Minibinder variants against an Oscillibacter helix-turn-helix regulator

The target was a helix-turn-helix transcriptional regulator from uncultured Oscillibacter sp., or possibly one domain of it.

Target sequence: MESPVMNIRQLREAKKMTQEELANRLGVKPPAVSKWERGLAYPRMDNVARMAQIFDTTMDVVMGLKPVSA

Starting binder: SEEEELKKALRKAAKVIAKQMPKDVGKDALKAVERVLKRGAYLLLTQYIIANLQYLIDKLEEKGEDDDKDTIKEAKNLKKQLEKWEKRLKAMQ

Predicted starting complex, target first:
Amino acid sequence: MESPVMNIRQLREAKKMTQEELANRLGVKPPAVSKWERGLAYPRMDNVARMAQIFDTTMDVVMGLKPVSA
Amino acid sequence: SEEEELKKALRKAAKVIAKQMPKDVGKDALKAVERVLKRGAYLLLTQYIIANLQYLIDKLEEKGEDDDKDTIKEAKNLKKQLEKWEKRLKAMQ
């Protein structure tokens, strides 16, 4: 089953981070970030919370349930 | 109502998942779940919670600790319940 695309790529690129840099910050392997961005896997909820902190936003924005600019 | 039954199931499952996190992270996750429920994005939240229940089950089963057996059982029951809801929600789409 294909998961919805989250806002991870948009948020990461706004911070000028590579997938590898984000993966290192989260303690995951770079393929995991790629899979999340392509909608091939859901990140764990703790990783979403950590990304919200890294991107200075909220978890629902990271999850794609609220637009980044809103 | 059916909507209230779904919300109760989603909240219960989110609490099970959040309890396995550091306290501050778990509280933030539960706040996010409430925001999603307020927006009415039930199918997406249900799918996300199902995936996270499976991640939790896999993690706890790999650890193999007796203290986690009740949590595993609860997570599996909630996952089955939410999978029934997912099918119903997809049929409404």

All structures and mutation effects below were predicted by computer, not measured.

1. The first mutant was Asn52Thr/Tyr55Glu, in binder helix 3. Asn52 had touched target Met45 and hydrogen-bonded to its backbone, while Tyr55 had bonded to the backbone of target Tyr42 and lain against Tyr42 and Arg44. Predicted binding was greatly diminished, so the starting binder remained the baseline. The mutant could not be placed reliably on the target. Lost hydrogen bonds and packing were plausible causes, but neither mutation could be singled out.

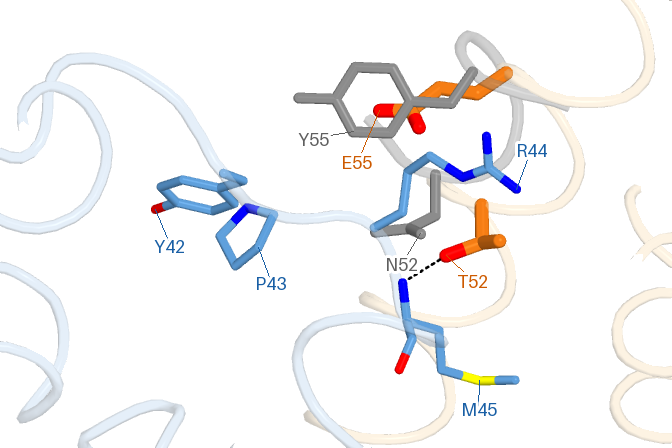
Asn52Thr/Tyr55Glu, with old side chains in gray, new ones in orange, and target Tyr42, Pro43, Arg44 and Met45 in blue. Here and below, any dashes link polar atoms that lie close in one sampled model; the text counts only contacts that most of the models share.

2. Ile49Ala shortened a helix 3 residue that had only grazed target Met45. Impaired binding was predicted, and the mutation was dropped. Ala49 made no steady contact, although binder Met21 gained one with target Asp46. So little contact was lost that the isoleucine may have mattered more for supporting its neighbors.

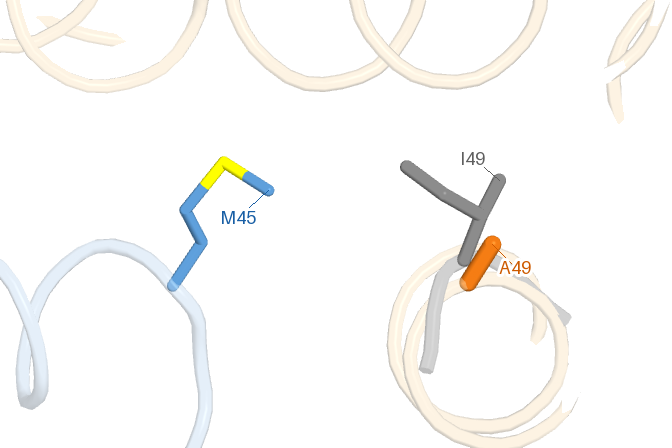
Ile49Ala beside target Met45.

3. Asn52Phe/Leu60Glu replaced the asparagine bonded to the target's Met45 backbone and a helix 3 leucine with no lasting target contact. Modelled binding dropped sharply, and the baseline stood. No dependable binding arrangement emerged. A phenylalanine side chain is bulky and cannot make that hydrogen bond, but the glutamate might also have disturbed the binder itself.

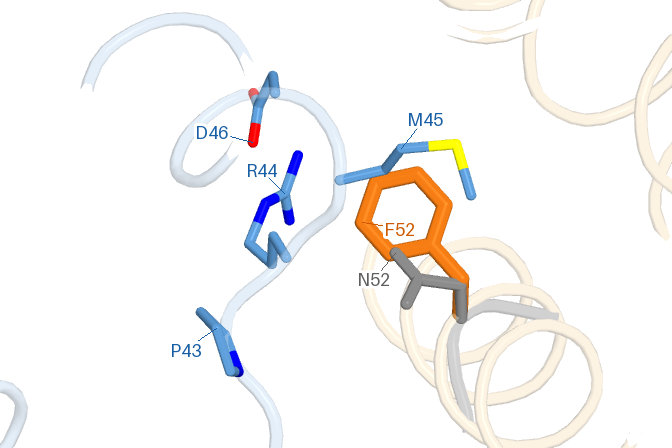
Asn52Phe laid onto the earlier pose, near target Pro43, Arg44, Met45 and Asp46.

4. Asp28Phe changed a helix 2 residue that had brushed target Met59. The prediction placed it about level with the baseline, and it was not kept. Phe28 lay against target Ala49, Ala52 and Met59. Binder Met21 and Val25 also reached target Asp46, and binder Tyr48 bonded to the target's Met45 backbone. Extra contacts alone were apparently not enough.

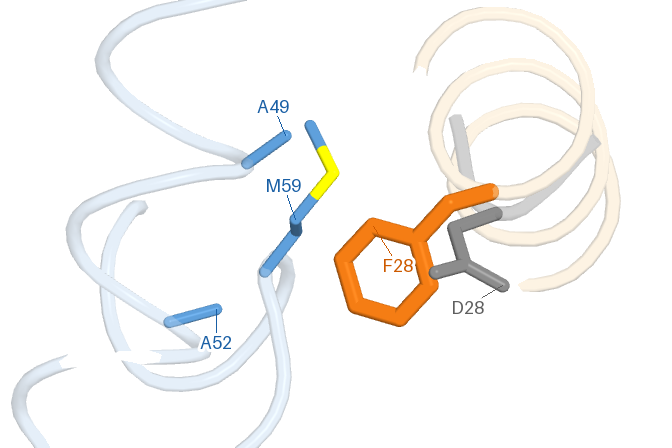
Asp28Phe with target Ala49, Ala52 and Met59.

5. Tyr48Pro/Tyr55Phe replaced two helix 3 tyrosines. Tyr48 had contacted target Met6, Tyr42, Met45 and Met63 and bonded to the Pro43 backbone, while Tyr55 had engaged target Tyr42 and Arg44. Binding was expected to be little different, so the baseline stayed. The binder shifted, with Pro48 touching target Tyr42 and making a backbone-to-backbone hydrogen bond with Met45, and Phe55 resting on target Arg44. Binder Ala14 and Met21 gained contacts as Ala51 lost one, so the new pose may have offset the losses.

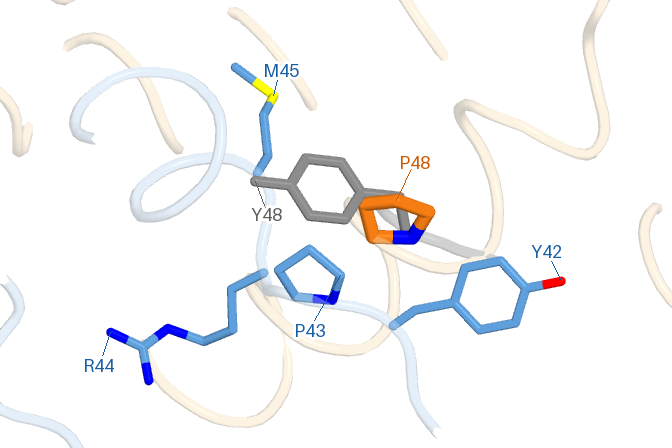
Tyr48Pro, with the old binder laid onto the new pose, near target Tyr42, Pro43, Arg44 and Met45.

6. Tyr48His put a smaller ring in place of the tyrosine that had sat among target Met6, Tyr42, Met45 and Met63. Predicted binding was greatly enhanced, and this became the baseline. His48 kept those contacts except Met45, and bonded to the target backbone at Met63 instead of Pro43. Binder Arg39 gained a salt bridge to target Asp60, while binder Met21 and Leu44 reached target Asp46 and Tyr42, respectively. The compact polar ring probably fitted better and let its neighbors settle in.

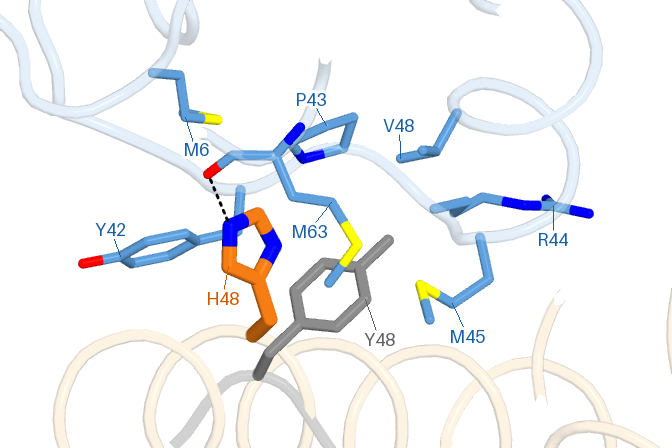
Tyr48His among target Met6, Tyr42, Pro43, Met45 and Met63.

7. Tyr55Glu, now alone, replaced the ring that had lain on target Tyr42 and Arg44 and bonded to the Tyr42 backbone. Severe impairment followed in the prediction, and the mutant was discarded. It had no reliable placement on the target. A negative charge near target Arg44 apparently could not substitute for aromatic packing here.

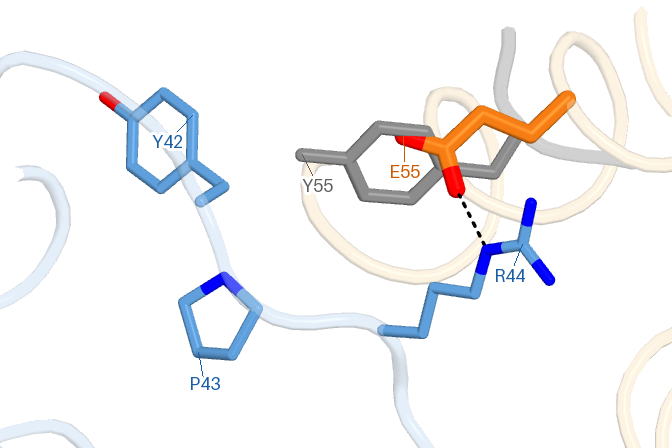
Tyr55Glu with target Tyr42, Pro43 and Arg44.

8. Ala29Leu/Lys59Asp changed a helix 2 alanine that had touched target Met59 and a helix 3 lysine with no steady contact in the baseline. Computed binding rose, and both mutations were carried forward. Leu29 spanned target Met45 and Met59, and Asp59 formed a salt bridge with target Arg44. Binder Ala32 also met target Asp60, and His48 reached target Met45. Either fuller hydrophobic packing or the complementary charge could have been responsible.

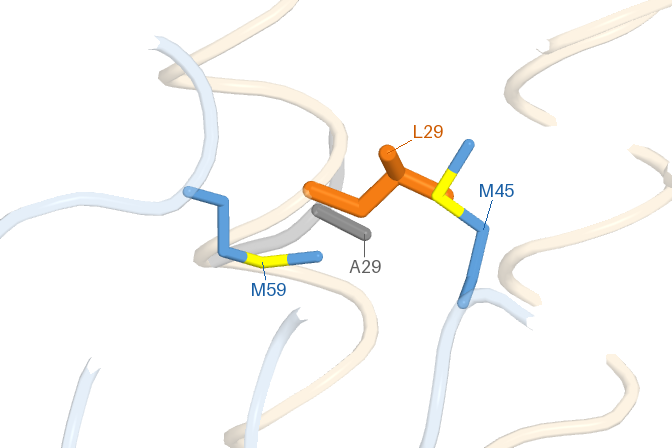
Ala29Leu with target Met45 and Met59.

9. Asp28Trp/Arg39Tyr altered helix 2. Asp28 had skimmed target Met59, whereas Arg39 had paired with target Asp60, bonded to the Leu65 backbone and lain against the like-charged Lys66. The prediction put this mutant below the baseline, which was retained. Trp28 touched target Gln53, and Tyr39 kept only the Lys66 contact. Losing the arginine's polar interactions was a likely cost, though the tryptophan could have contributed.

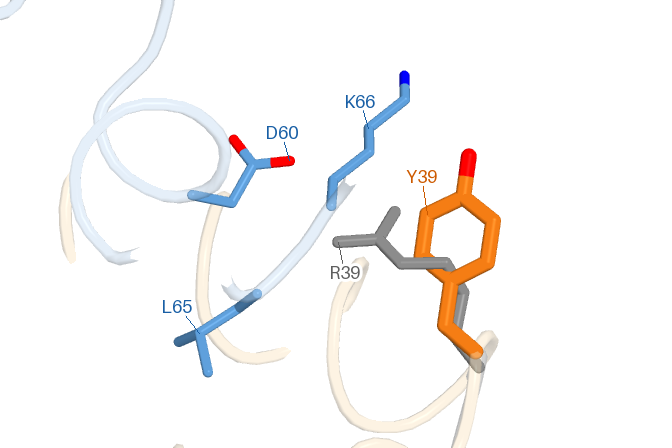
Arg39Tyr with target Asp60, Leu65 and Lys66.

10. His48Lys replaced the ring lodged among target Met6, Tyr42, Met45 and Met63. Binding was expected to be weaker, so histidine stayed. Lys48 preserved the hydrogen bond to the target's Met63 backbone and traded Met45 for Leu65, but binder Leu44 lost target Val5, Tyr42 and Gly64. The bond alone seemed insufficient, and a flexible, charged chain probably suited this largely nonpolar site less well.

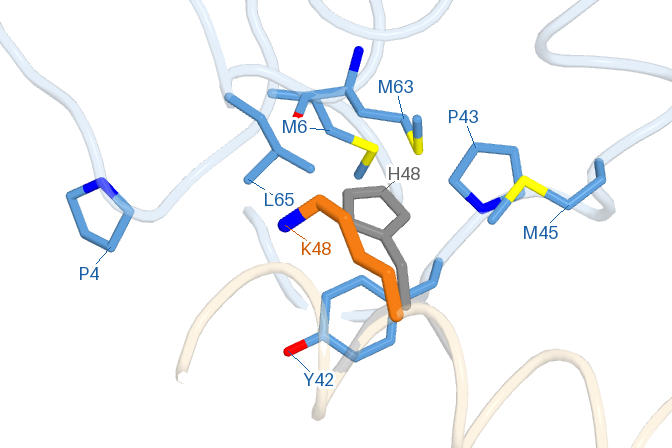
His48Lys among target Met6, Tyr42, Met45, Met63 and Leu65.

11. Val25Phe/Val36Lys changed two helix 2 valines. Val25 had lightly touched target Ala49 and Met59, and Val36 had rested on target Leu65. Predicted binding was essentially unaffected, and neither mutation was kept. Phe25 reached target Ala49, Arg50 and Gln53, but Lys36 made no steady contact, and binder Arg39 lost its Leu65 bond and Lys66 packing on the target. Gains and losses may have cancelled.

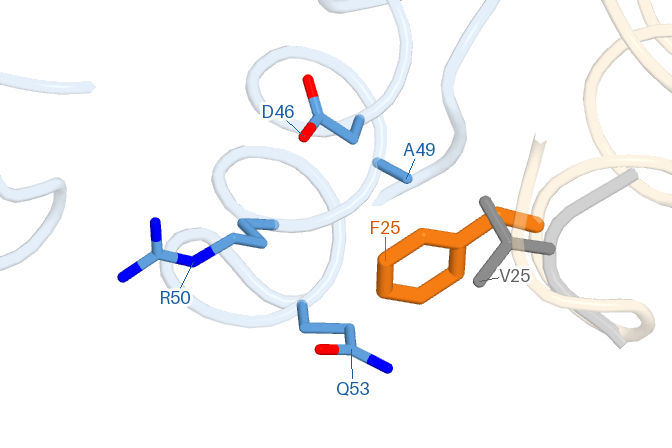
Val25Phe with target Asp46, Ala49, Arg50 and Gln53.

12. His48Met/Asn52Met replaced two side chains that had hydrogen-bonded to the target backbone, His48 at Met63 and Asn52 at Pro43 and Met45. The computed result was a large impairment, and the baseline held. No trustworthy complex was obtained. Methionine offers packing but cannot donate those side-chain bonds, a plausible cause, although each mutation's share was unknown.

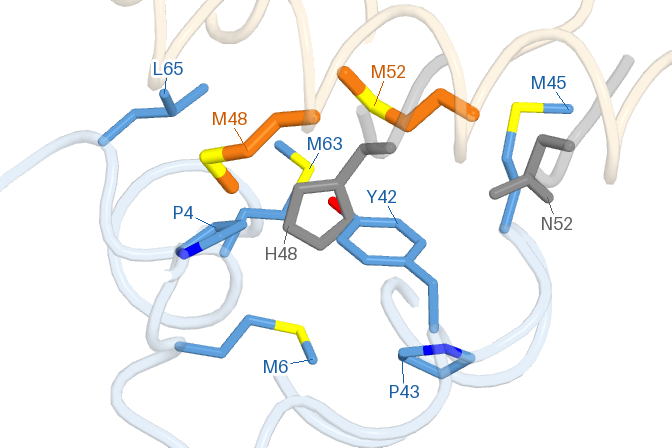
His48Met/Asn52Met with target Met6, Tyr42, Pro43, Met45 and Met63.

13. Ala41Asp/Leu45Val changed two binder residues beside target Leu65, which Ala41 had grazed from a loop and Leu45 had pressed against from helix 3. Modelled binding stayed about level, and the pair was left out. Both new residues kept similar contacts, while binder Leu44 lost target Val5. These positions appeared tolerant.

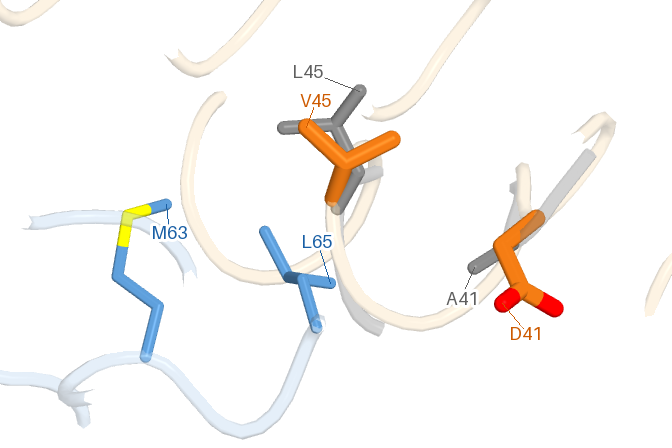
Ala41Asp/Leu45Val near target Met63 and Leu65.

14. Met21Leu/Val36Ala changed a loop residue that had lain on target Met45 and the helix 2 valine on target Leu65. The prediction placed it above the baseline, which it replaced. Both contacts persisted, and binder Val25, Ala32 and Ala41 gained packing against target Ala49, Met59 and Leu65, respectively, though binder Leu44 lost target Tyr42. The shorter side chains may have allowed closer seating, but neither was tested alone.

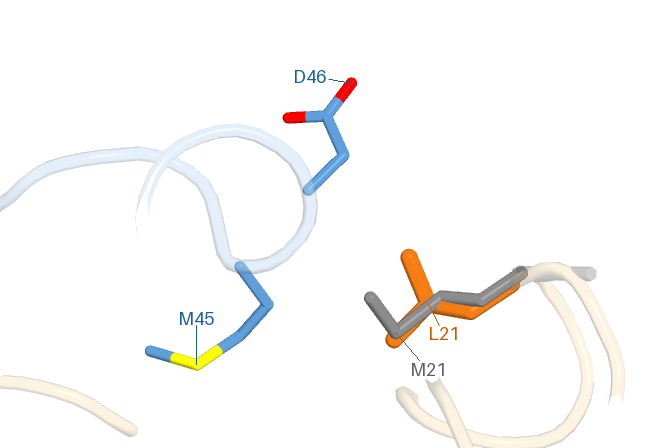
Met21Leu with target Met45 and Asp46.

15. Leu45Ala trimmed a helix 3 side chain that had leaned on target Leu65. Binding was expected to be much the same, and leucine was retained. Ala45 still touched that residue, suggesting that bulk was unnecessary here.

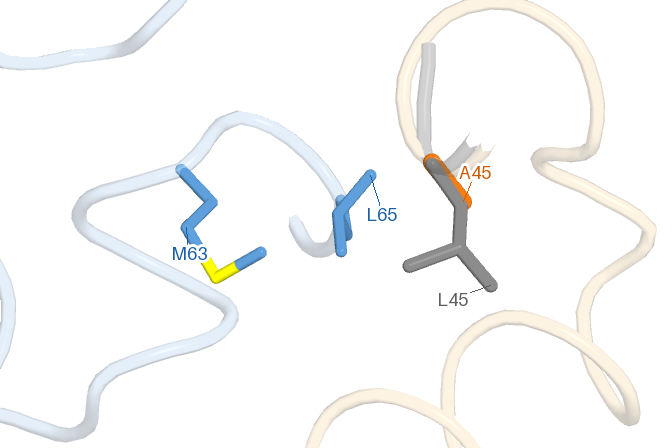
Leu45Ala near target Met63 and Leu65.

16. Val25Ile enlarged the helix 2 residue resting on target Ala49. Predicted binding was practically unaffected, so valine stayed. Ile25 made the same contact, and its extra carbon apparently found nothing useful to fill.

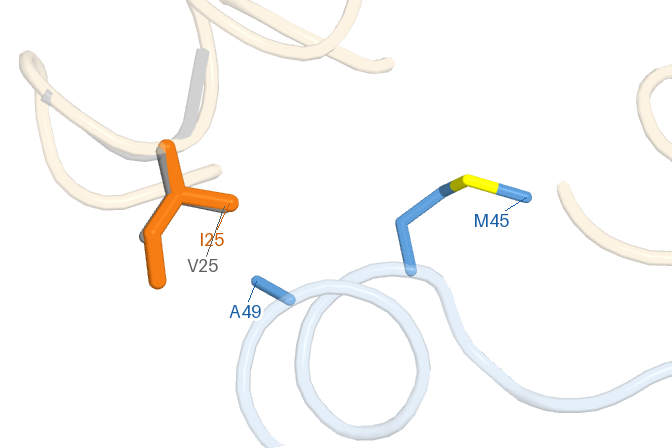
Val25Ile with target Met45 and Ala49.

17. Asn52Asp put a charge where the asparagine had bonded to the backbone of target Pro43 and Met45 and touched Arg44 and Met45. Little net effect was predicted, and the baseline was unchanged. Asp52 kept only the bond and packing with target Met45, which binder His48 no longer touched. A similar shape and that surviving bond may have been sufficient.

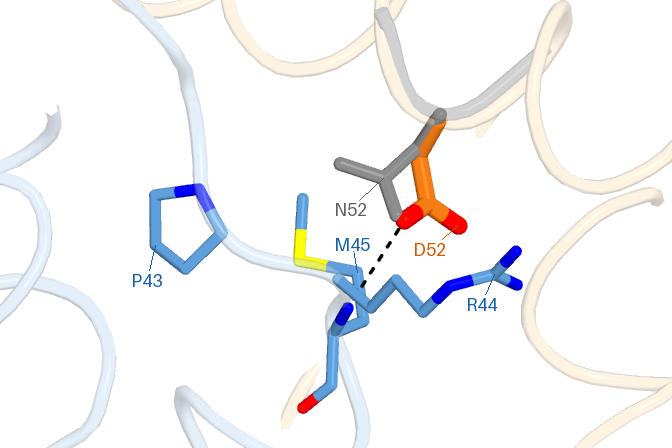
Asn52Asp with target Pro43, Arg44 and Met45.

18. Ala32Ile added bulk where helix 2 had met target Met59 and Asp60. Computed binding held roughly steady, and the mutation was not adopted. Ile32 kept both contacts and binder Val25 reached target Met59, but binder Leu29, Arg39 and Ala41 each lost some packing. The larger residue seemed merely to redistribute contacts.

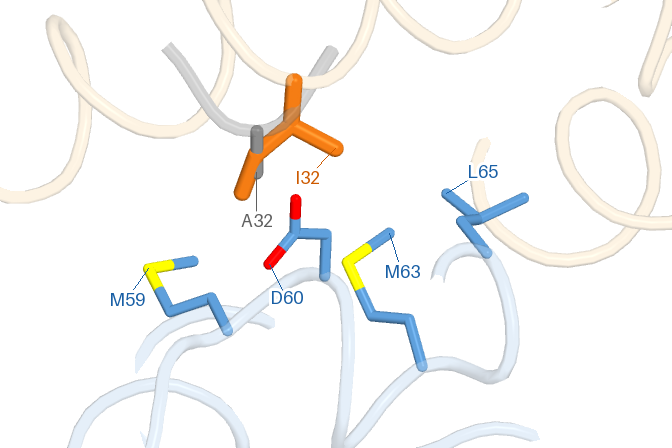
Ala32Ile with target Met59, Asp60, Met63 and Leu65.

19. Leu29Gly removed the helix 2 side chain spanning target Met45 and Met59. The prediction put it about even with the baseline, so leucine remained. Gly29 scarcely reached target Met59, binder His48 lost target Met45, and binder Arg35 gained packing against target Asp60. This tolerance hinted that Lys59Asp had mattered more in mutant 8, though it was never tested alone.

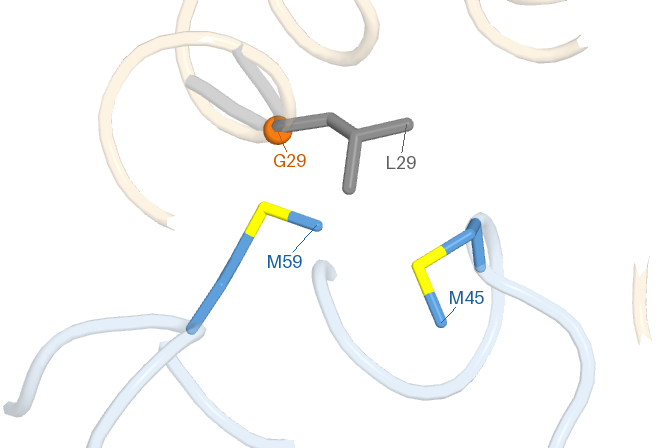
Leu29Gly with target Met45 and Met59.

The best design overall was mutant 14, which carried Met21Leu/Ala29Leu/Val36Ala/Tyr48His/Lys59Asp and was predicted to bind far better than the starting binder.

Final binder: SEEEELKKALRKAAKVIAKQLPKDVGKDLLKAVERALKRGAYLLLTQHIIANLQYLIDDLEEKGEDDDKDTIKEAKNLKKQLEKWEKRLKAMQ

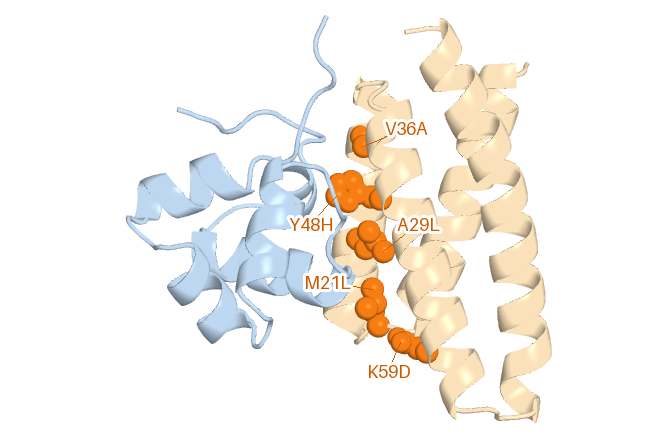
The final complex, with the target in pale blue, the binder in pale orange and side chains that differ from the start as orange spheres.

The predictions favored a binder whose helix 3 combined packing with hydrogen bonds to the target backbone. At binder position 48, histidine did better than tyrosine or lysine among the target's methionines and Tyr42. Position 52 suited a short polar residue, asparagine or aspartate, bonded to the target's Met45 backbone. Position 55 appeared to need an aromatic ring against target Arg44. The favored design also had complementary charges, with binder Asp59 facing target Arg44 and binder Arg35 facing target Asp60, while binder Arg39 bonded to the target's Leu65 backbone.

Around that core, the predictions favored modest nonpolar residues, including the pairing of binder Leu21 on target Met45 with binder Ala36 on target Leu65. Added bulk at binder positions 25, 28 and 32 brought no gain, and positions 29 and 45 tolerated trimming. The single mutations to avoid were Tyr55Glu, His48Lys and Ile49Ala. Threonine, phenylalanine or methionine at position 52 and tyrosine at position 39 were also suspect, although each was seen only in a double mutant.